The starting design is a 90-residue helical minibinder that rests its first and third helices against trafficking protein particle complex subunit 2-like protein, from Plasmodiidae.

Target sequence: MAIKSLCYLGEDDDILFFYSTEKSDELSSRFSVFAALDNLKKLTQSSEKKTEPYVGCIGVNLSLFSAYKNYAYVVKAIGLKIILTLDDSKNKYTDDMLKSIFLKLHQIYVDAVCNPFYADRLESDAFAKKIKKLIETS

Starting binder: NAFLTASERERLEVYREYLNPLYPEVEELLREMEGNEELAEEIEIVRERMEELREEVARANLPGIIAAYNALMRRVQALYAKYAALLAAN

Computed backbone of the complex, before any changes:
Amino acid sequence: MAIKSLCYLGEDDDILFFYSTEKSDELSSRFSVFAALDNLKKLTQSSEKKTEPYVGCIGVNLSLFSAYKNYAYVVKAIGLKIILTLDDSKNKYTDDMLKSIFLKLHQIYVDAVCNPFYADRLESDAFAKKIKKLIETS
Amino acid sequence: NAFLTASERERLEVYREYLNPLYPEVEELLREMEGNEELAEEIEIVRERMEELREEVARANLPGIIAAYNALMRRVQALYAKYAALLAAN
Repeated sequence: MAIKSLCYLGEDDDILFFYSTEKSDELSSRFSVFAALDNLKKLTQSSEKKTEPYVGCIGVNLSLFSAYKNYAYVVKAIGLKIILTLDDSKNKYTDDMLKSIFLKLHQIYVDAVCNPFYADRLESDAFAKKIKKLIETS
Repeated sequence: NAFLTASERERLEVYREYLNPLYPEVEELLREMEGNEELAEEIEIVRERMEELREEVARANLPGIIAAYNALMRRVQALYAKYAALLAAN
């Protein structure tokens, strides 16, 4: 599976939600996300160029035998960042496909945080199930 | 480091947790190659890069850790490609 992980980050780069497709990839994916944050900051500080949330590829991190590409989607108005980490050797996604996935991830986030009846929002089993289903069907 | 923010301390903790088991894994890989005199210089360069990475971690230099990590991984991948080529030739 090309998608290794998904991460929602807040204004201070705090992890709001993290999902790894394999438990054995969790630590390496967390490392990869954090390693990419400085480059994401640079790309978004020159933000005069774009109002579109989709940033695209923000970096590649090497491991011993593979490479990971990080893709980002930034919603500045609410301080939200979404990062997908892909195994570069298995990557089948175009920018248009990634934009579609990010739009769905953004909507799932909005539904979770704007519903006053869900106390656990991003920490709920319902949120986690929606994320897992989206990633598995993508 | 006493001047890191809470989020920067979390990043450093993740970096340490990921890197600590990586060091012996790299060293084991190098030991498998030590019988090859053609690789001796490249093996030493990898060890130097690994020590540089350890130094950046000790300094809590977050951008420097990533730069040193990438430099190390490039050398390890290049060394392994060289080793594989030697095996194929012999």

On binder helix 1, Val14, Tyr15 and Tyr18 cover a target helix bearing Phe31 and Phe34, while Arg11 forms a salt bridge with target Asp38. Binder helix 3 also touches Phe31, and its Tyr69, Met73, Gln77 and Tyr80 line the target stretch from Leu62 to Phe65, which is mostly loop.

All structures and binding effects here are computed, not measured. Each mutant is built on the current lead, initially the starting design, and compared with it.

## Mutant 1: E17D+N70L+M73W+Y80F

Binder Glu17 touches target Leu27. Along the target loop, the binder's Asn70 grazes Asn61 and Leu62, Met73 spans Leu62 to Leu64, and Tyr80 meets Phe65. With all four replaced, computed binding goes down.

Asp17 keeps its contact and Leu70 meets target Leu62, but Trp73 reaches only Leu64 and Phe80 disengages. The binder also loses Arg11's salt bridge and Gln77's hydrogen bond to target Ser63. The rigid tryptophan may follow the loop less well than flexible methionine.

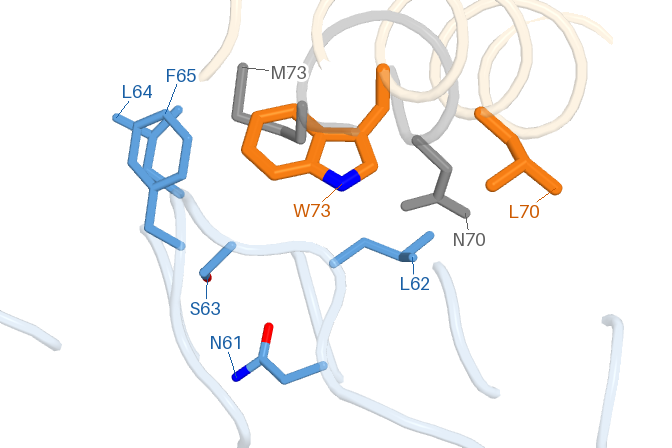
M73W and N70L beside target Asn61 to Phe65, with old side chains in gray, new ones in orange and target residues in blue. Dashes in these pictures mark polar contacts in a single prediction; only those that persist from model to model count as bonds in the text.

## Mutant 2: L4R+M73E

Binder Leu4 sits in a loop without lasting target contact, whereas Met73 lies across target Leu62, Ser63 and Leu64. The modelled interaction gets much weaker.

No reliable bound arrangement emerges. A plausible cause is the cost of placing a charged glutamate against the target's leucines.

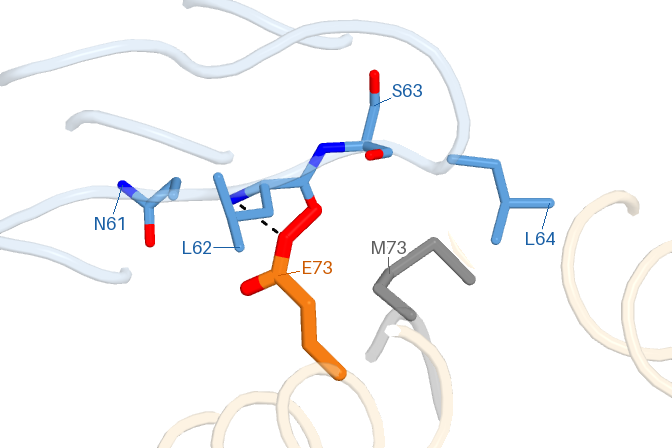
M73E beside target Asn61, Leu62, Ser63 and Leu64.

## Mutant 3: P21V+G64A

Neither Pro21 in binder helix 1 nor Gly64 in helix 3 steadily touches the target. Predicted binding is improved, and this mutant becomes the current lead.

Val21 only brushes target Leu27, and Ala64 stays out of contact. Elsewhere, binder Ser7 gains a hydrogen bond to the backbone of target Asp12. Proline and glycine both tend to destabilize helices, so replacing either could steady the scaffold.

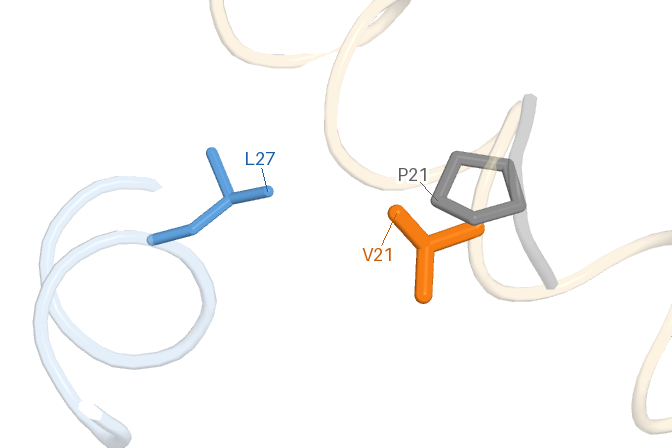
P21V beside target Leu27.

## Mutant 4: S7Y+R11K+Y15H+Y80W

Binder Ser7 bonds to target Asp12, and Arg11 engages target Phe34, Leu37 and Asp38. Binder Tyr15 lies against Phe31 and Phe34, and Tyr80 against Phe65. The combination is predicted to be very damaging.

Tyr7 reaches target Asp13, Phe34 and Leu37, and Trp80 stays on Phe65. Lys11 keeps the salt bridge, but neither it nor His15 preserves the hydrogen bonds to the backbone of target Phe34. These shorter side chains probably anchor helix 1 less well.

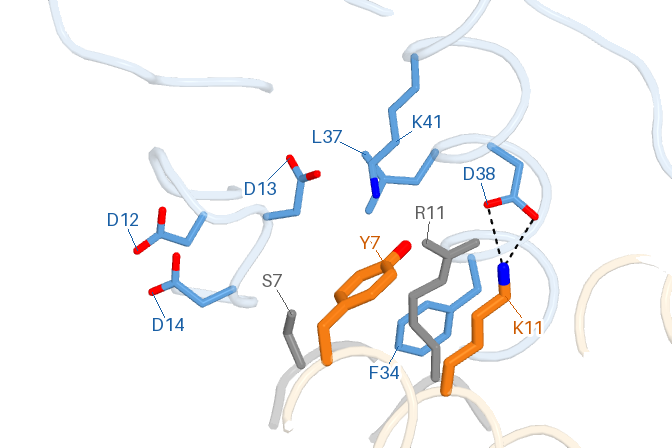
R11K and S7Y among target residues including Asp12, Asp13, Phe34, Leu37 and Asp38.

## Mutant 5: E10Q+Y15W+L62F+Y69W

Binder Glu10 and Tyr15 touch target Phe34, and the binder's own Leu62 grazes target Asp38. Binder Tyr69 shares Phe31 with Tyr15 and hydrogen-bonds to the backbone of target Leu62. Computed binding goes down sharply.

The binder cannot be placed with confidence. Tryptophans may be too bulky around target Phe31, and they lack the hydroxyl that lets tyrosine reach the backbone.

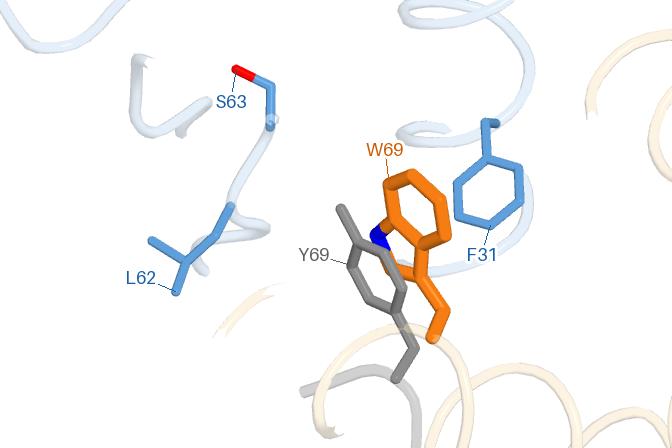
Y69W beside target Phe31, Leu62 and Ser63.

## Mutant 6: L30I+M73E

Leu30, on binder helix 1, has no steady target partner, while Met73 covers target Leu62 to Leu64. The pair is computed to be highly unfavorable.

Ile30 remains out of contact, and Glu73 holds only target Leu62. Binder Glu10 and Arg11 also lose contacts around target Phe34, suggesting that a poor fit at the loop can disturb the other end of the interface.

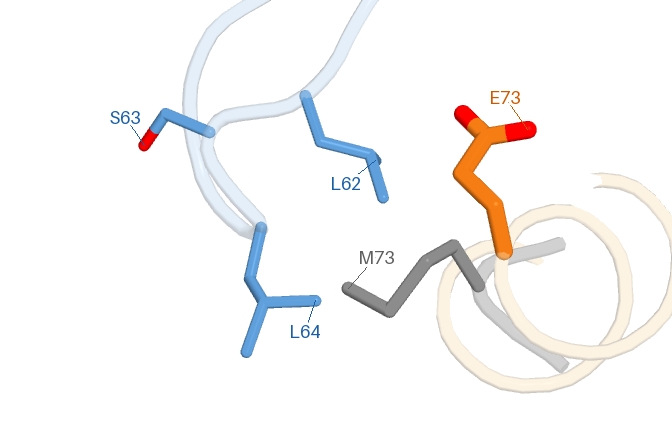
M73E with target Leu62, Ser63 and Leu64.

## Mutant 7: E17V+E25N+Y69T+M73Q

Binder Glu17 rests on target Leu27, and Glu25 skims target Leu64. On helix 3, Tyr69 links target Phe31 to Leu62, and Met73 covers the adjoining loop. Predicted binding is greatly reduced.

There is no dependable model of the complex. Threonine is probably too short to span tyrosine's gap, and glutamine puts a polar group beside the target's leucines.

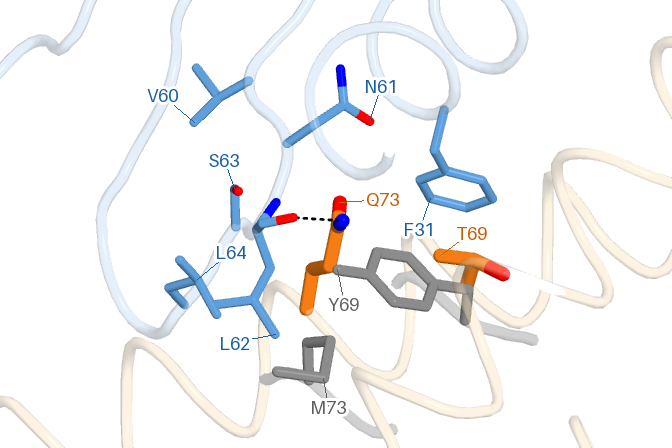
M73Q and Y69T near target Phe31 and Val60 to Leu64.

## Mutant 8: S7A+N61V+A67E+Y80V

Binder Ser7 hydrogen-bonds to target Asp12, and Tyr80 leans on target Phe65. The binder's Asn61, in a loop, and Ala67, in helix 3, make no lasting contact. The modelled interaction gets stronger, so all four mutations join the current lead.

Ala7 merely grazes Asp12, and Val61, Glu67 and Val80 have no steady target partners. The contacts do not explain the gain, but the old Ser7 and Tyr80 interactions appear dispensable.

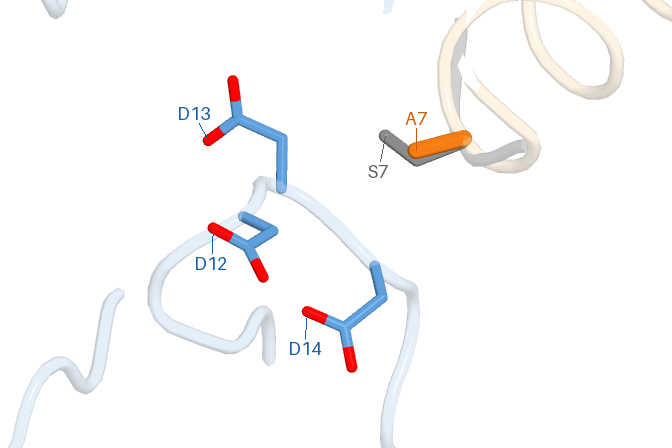
S7A beside target Asp12, Asp13 and Asp14.

## Mutant 9: R47K+M73E

Arg47 lies on binder helix 2, outside the interface, and Met73 sits against target Leu62 to Leu64. Computed binding falls steeply.

The prediction settles on no trustworthy complex. Since R47K keeps its charge and is away from the target, the glutamate is the likelier cause.

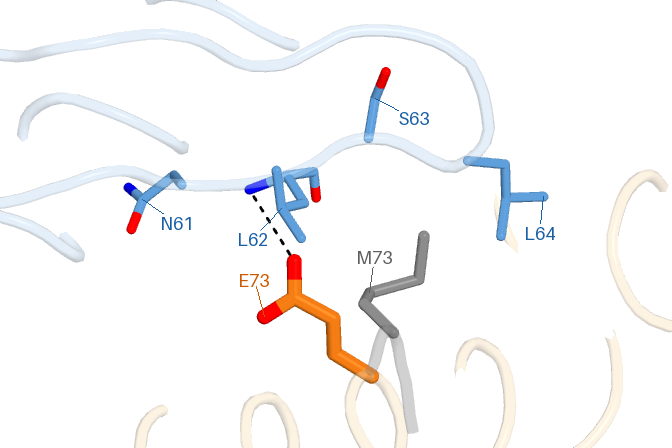
M73E alongside target Asn61 to Leu64.

## Mutant 10: M33L+V76A

Met33 on binder helix 1 has no stable target contact, and Val76 on helix 3 lightly touches target Leu64. Predicted binding is reduced.

Leu33 and Ala76 show much the same contacts as before. Elsewhere, binder Val80 picks up target Phe65, while binder Pro63 leaves Asp38. These shifts offer no clear explanation, though packing within the binder may have suffered.

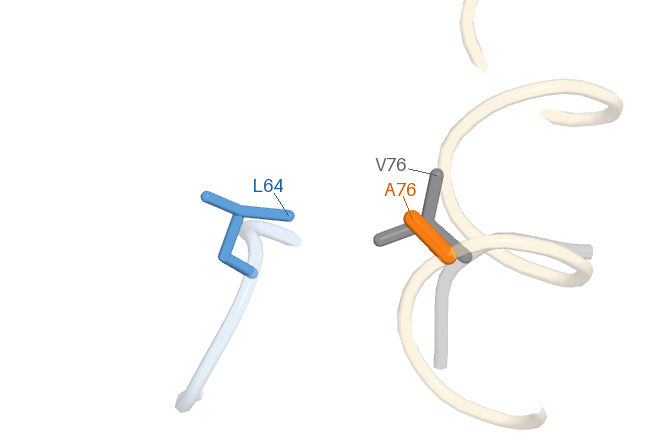
V76A beside target Leu64.

## Mutant 11: V21G+R74A

Binder Val21 brushes target Leu27, and Arg74 on helix 3 just reaches target Leu62. Predicted binding is essentially unchanged, and the current lead is kept.

Both faint contacts vanish, while binder Leu19 gains one with target Phe31. Neither old side chain seems important, which argues against valine's own contact as the source of mutant 3's gain.

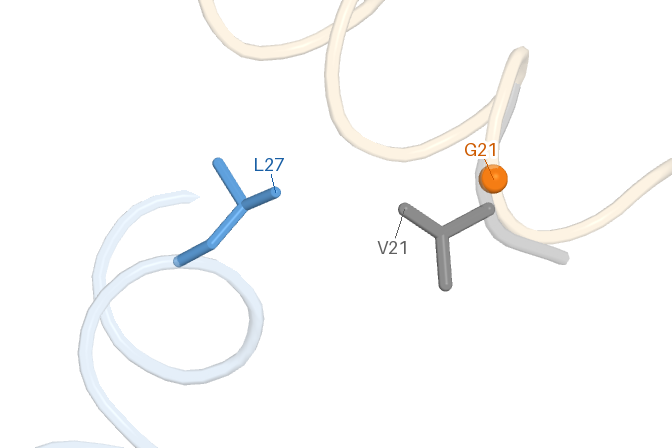
V21G beside target Leu27.

## Mutant 12: Y18F+E25I+Y69H+Q77H

Binder Tyr18 covers target Leu27, Ser28 and Phe31, and Glu25 skims Leu64. Binder Tyr69 touches Phe31 and bonds to the target backbone at Leu62, as Gln77 does at Ser63 and Ser66. Together, the mutations are predicted to be severely damaging.

The binder's placement becomes uncertain. The histidines may be unable to reproduce the hydrogen bonds that tie helix 3 to the target loop.

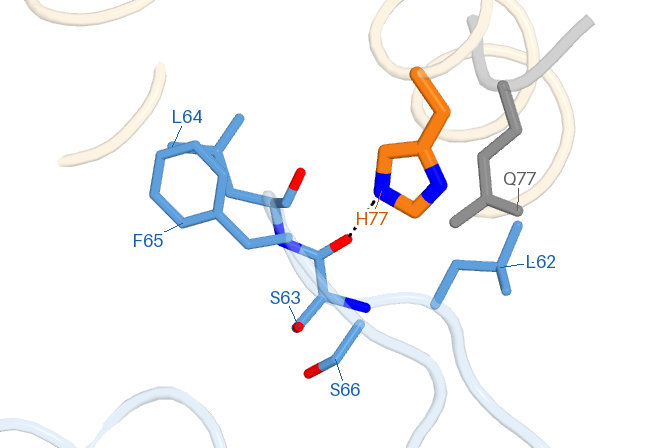
Q77H alongside target Leu62 to Ser66.

## Mutant 13: L29K+Y69F

Leu29 on binder helix 1 contacts target Leu64, while Tyr69 meets target Phe31 and the Leu62 backbone. The modelled interaction becomes far weaker.

Lys29 still touches Leu64 and Phe69 still touches Phe31, but the backbone bond disappears with the hydroxyl. Binder Tyr15 also loses its bond to target Phe34. The missing hydroxyl is a likely cause, although a new charge beside Leu64 could contribute.

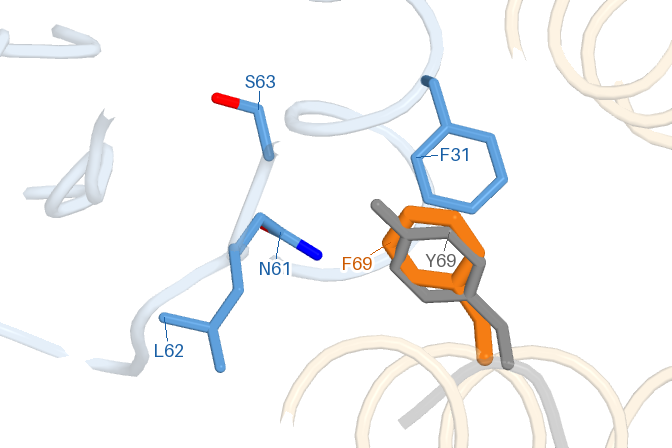
Y69F near target Phe31, Asn61, Leu62 and Ser63.

## Mutant 14: A40R+M73E

Ala40 on binder helix 2 makes no steady target contact, whereas Met73 stretches over target Leu62 to Leu64. This pairing is computed to be strongly unfavorable.

Arg40 stays clear of the target. Glu73 touches target Leu62 and even bonds to its backbone, but gives up Ser63 and Leu64, and binder Gln77 loses its bond to Ser63. The new hydrogen bond apparently cannot replace methionine's broad nonpolar coverage.

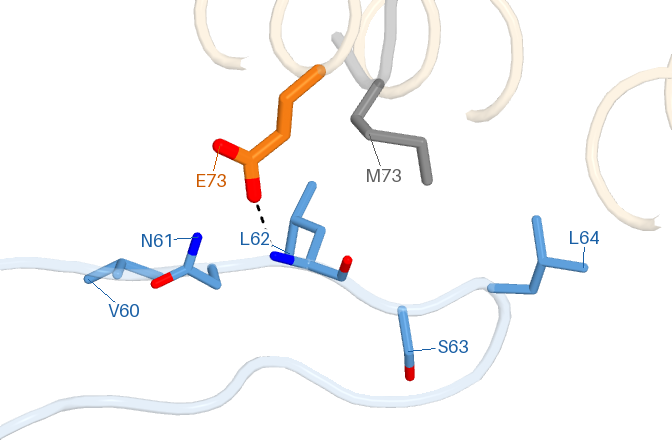
M73E beside target Val60 to Leu64.

## Mutant 15: V14I+Y15R+E17D+Y69F

Binder Val14 nestles among target Arg30, Phe31 and Phe34, with Tyr15 on the same rings. Binder Glu17 meets target Leu27, and Tyr69 bridges target Phe31 and Leu62. Computed binding goes down by a wide margin.

No convincing complex is predicted. Arginine removes an aromatic partner for the target's phenylalanines and Phe69 again lacks the hydroxyl, so several losses may add up.

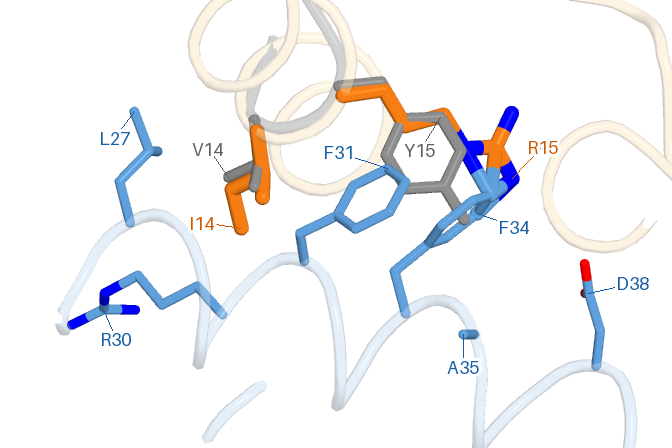
V14I and Y15R among target residues including Arg30, Phe31, Phe34 and Asp38.

## Mutant 16: R11Y+I66L

Binder Arg11 lies along target Phe34 and Leu37, bonds to the Phe34 backbone and pairs with Asp38. Ile66 on helix 3 touches target Phe31 and Ala35. Predicted binding is much reduced.

Tyr11 keeps the nonpolar contacts and bonds instead to the backbone of target Asp13, but cannot form a salt bridge. Leu66 retains only Ala35. Either the lost charge pair or the thinner cover on Phe31 could be responsible.

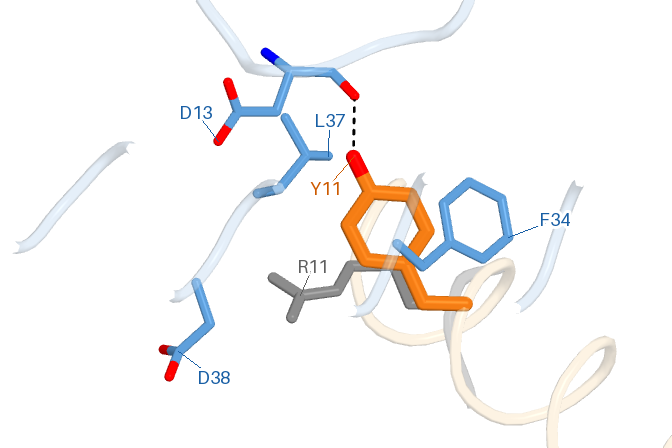
R11Y near target Asp13, Phe34, Leu37 and Asp38.

## Mutant 17: V14W+Y69I

Binder Val14 fits between target Arg30, Phe31 and Phe34, and Tyr69 connects Phe31 with the target's Leu62 backbone. The modelled interaction weakens greatly.

The bound position is too uncertain to read contacts from. Tryptophan probably overfills valine's space, while isoleucine offers neither tyrosine's ring nor its hydroxyl.

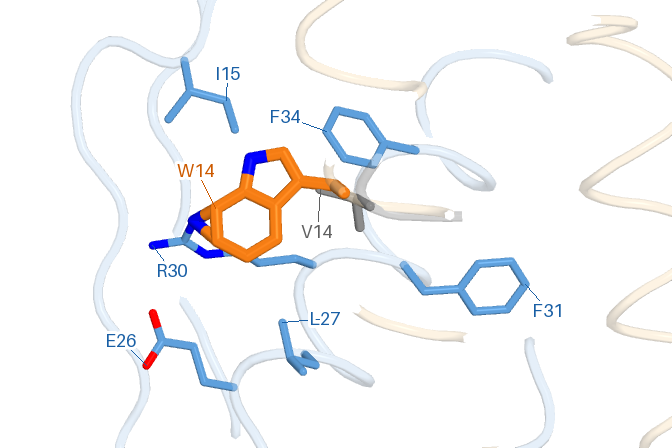
V14W among target residues including Leu27, Arg30, Phe31 and Phe34.

## The final design

The best design is mutant 8, which carries S7A+P21V+N61V+G64A+A67E+Y80V. Its predicted binding is far better than the starting design's, and its interface is modelled with confidence.

Final binder: NAFLTAAERERLEVYREYLNVLYPEVEELLREMEGNEELAEEIEIVRERMEELREEVARAVLPAIIEAYNALMRRVQALVAKYAALLAAN

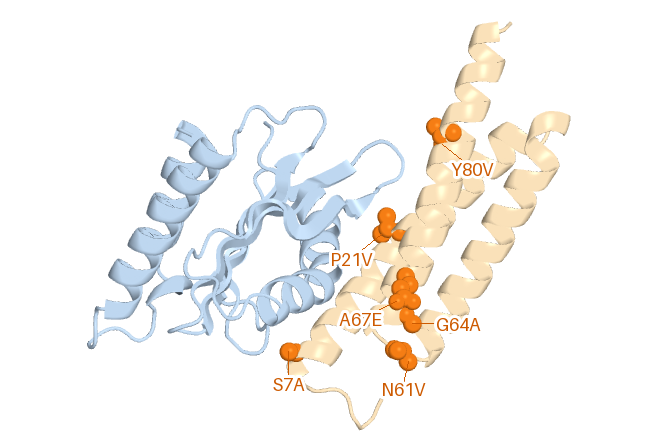
The final complex, with the target in pale blue, the binder in pale orange and side chains that differ from the start as orange spheres.

## What this target wants

The predictions favor a binder that surrounds target Phe31 and Phe34 with nonpolar surface and hydrogen-bonds to nearby backbone. On binder helix 1, that means a compact valine at 14 and tyrosines at 15 and 18, flanked by Glu10 and Glu17. Arginine suits position 11 because it can combine packing, a backbone bond and a salt bridge to target Asp38.

On helix 3, they favor isoleucine at 66 against target Phe31, and tyrosine at 69 with its ring on Phe31 and its hydroxyl at the Leu62 backbone. The target loop is best matched by a flexible, nonpolar methionine at binder position 73 and a hydrogen-bonding glutamine at 77, with binder Leu29 helping to cover target Leu64.

These preferences are inferred, since no mutation was tested alone. The firmest are to avoid glutamate at binder position 73 and to keep Tyr69, as every mutant that departs from either shows a large predicted loss. Mutants altering binder positions 11, 14 or 15 also fare badly. The computed gains come from changing the scaffold and the rim of the interface while leaving its central side chains in place.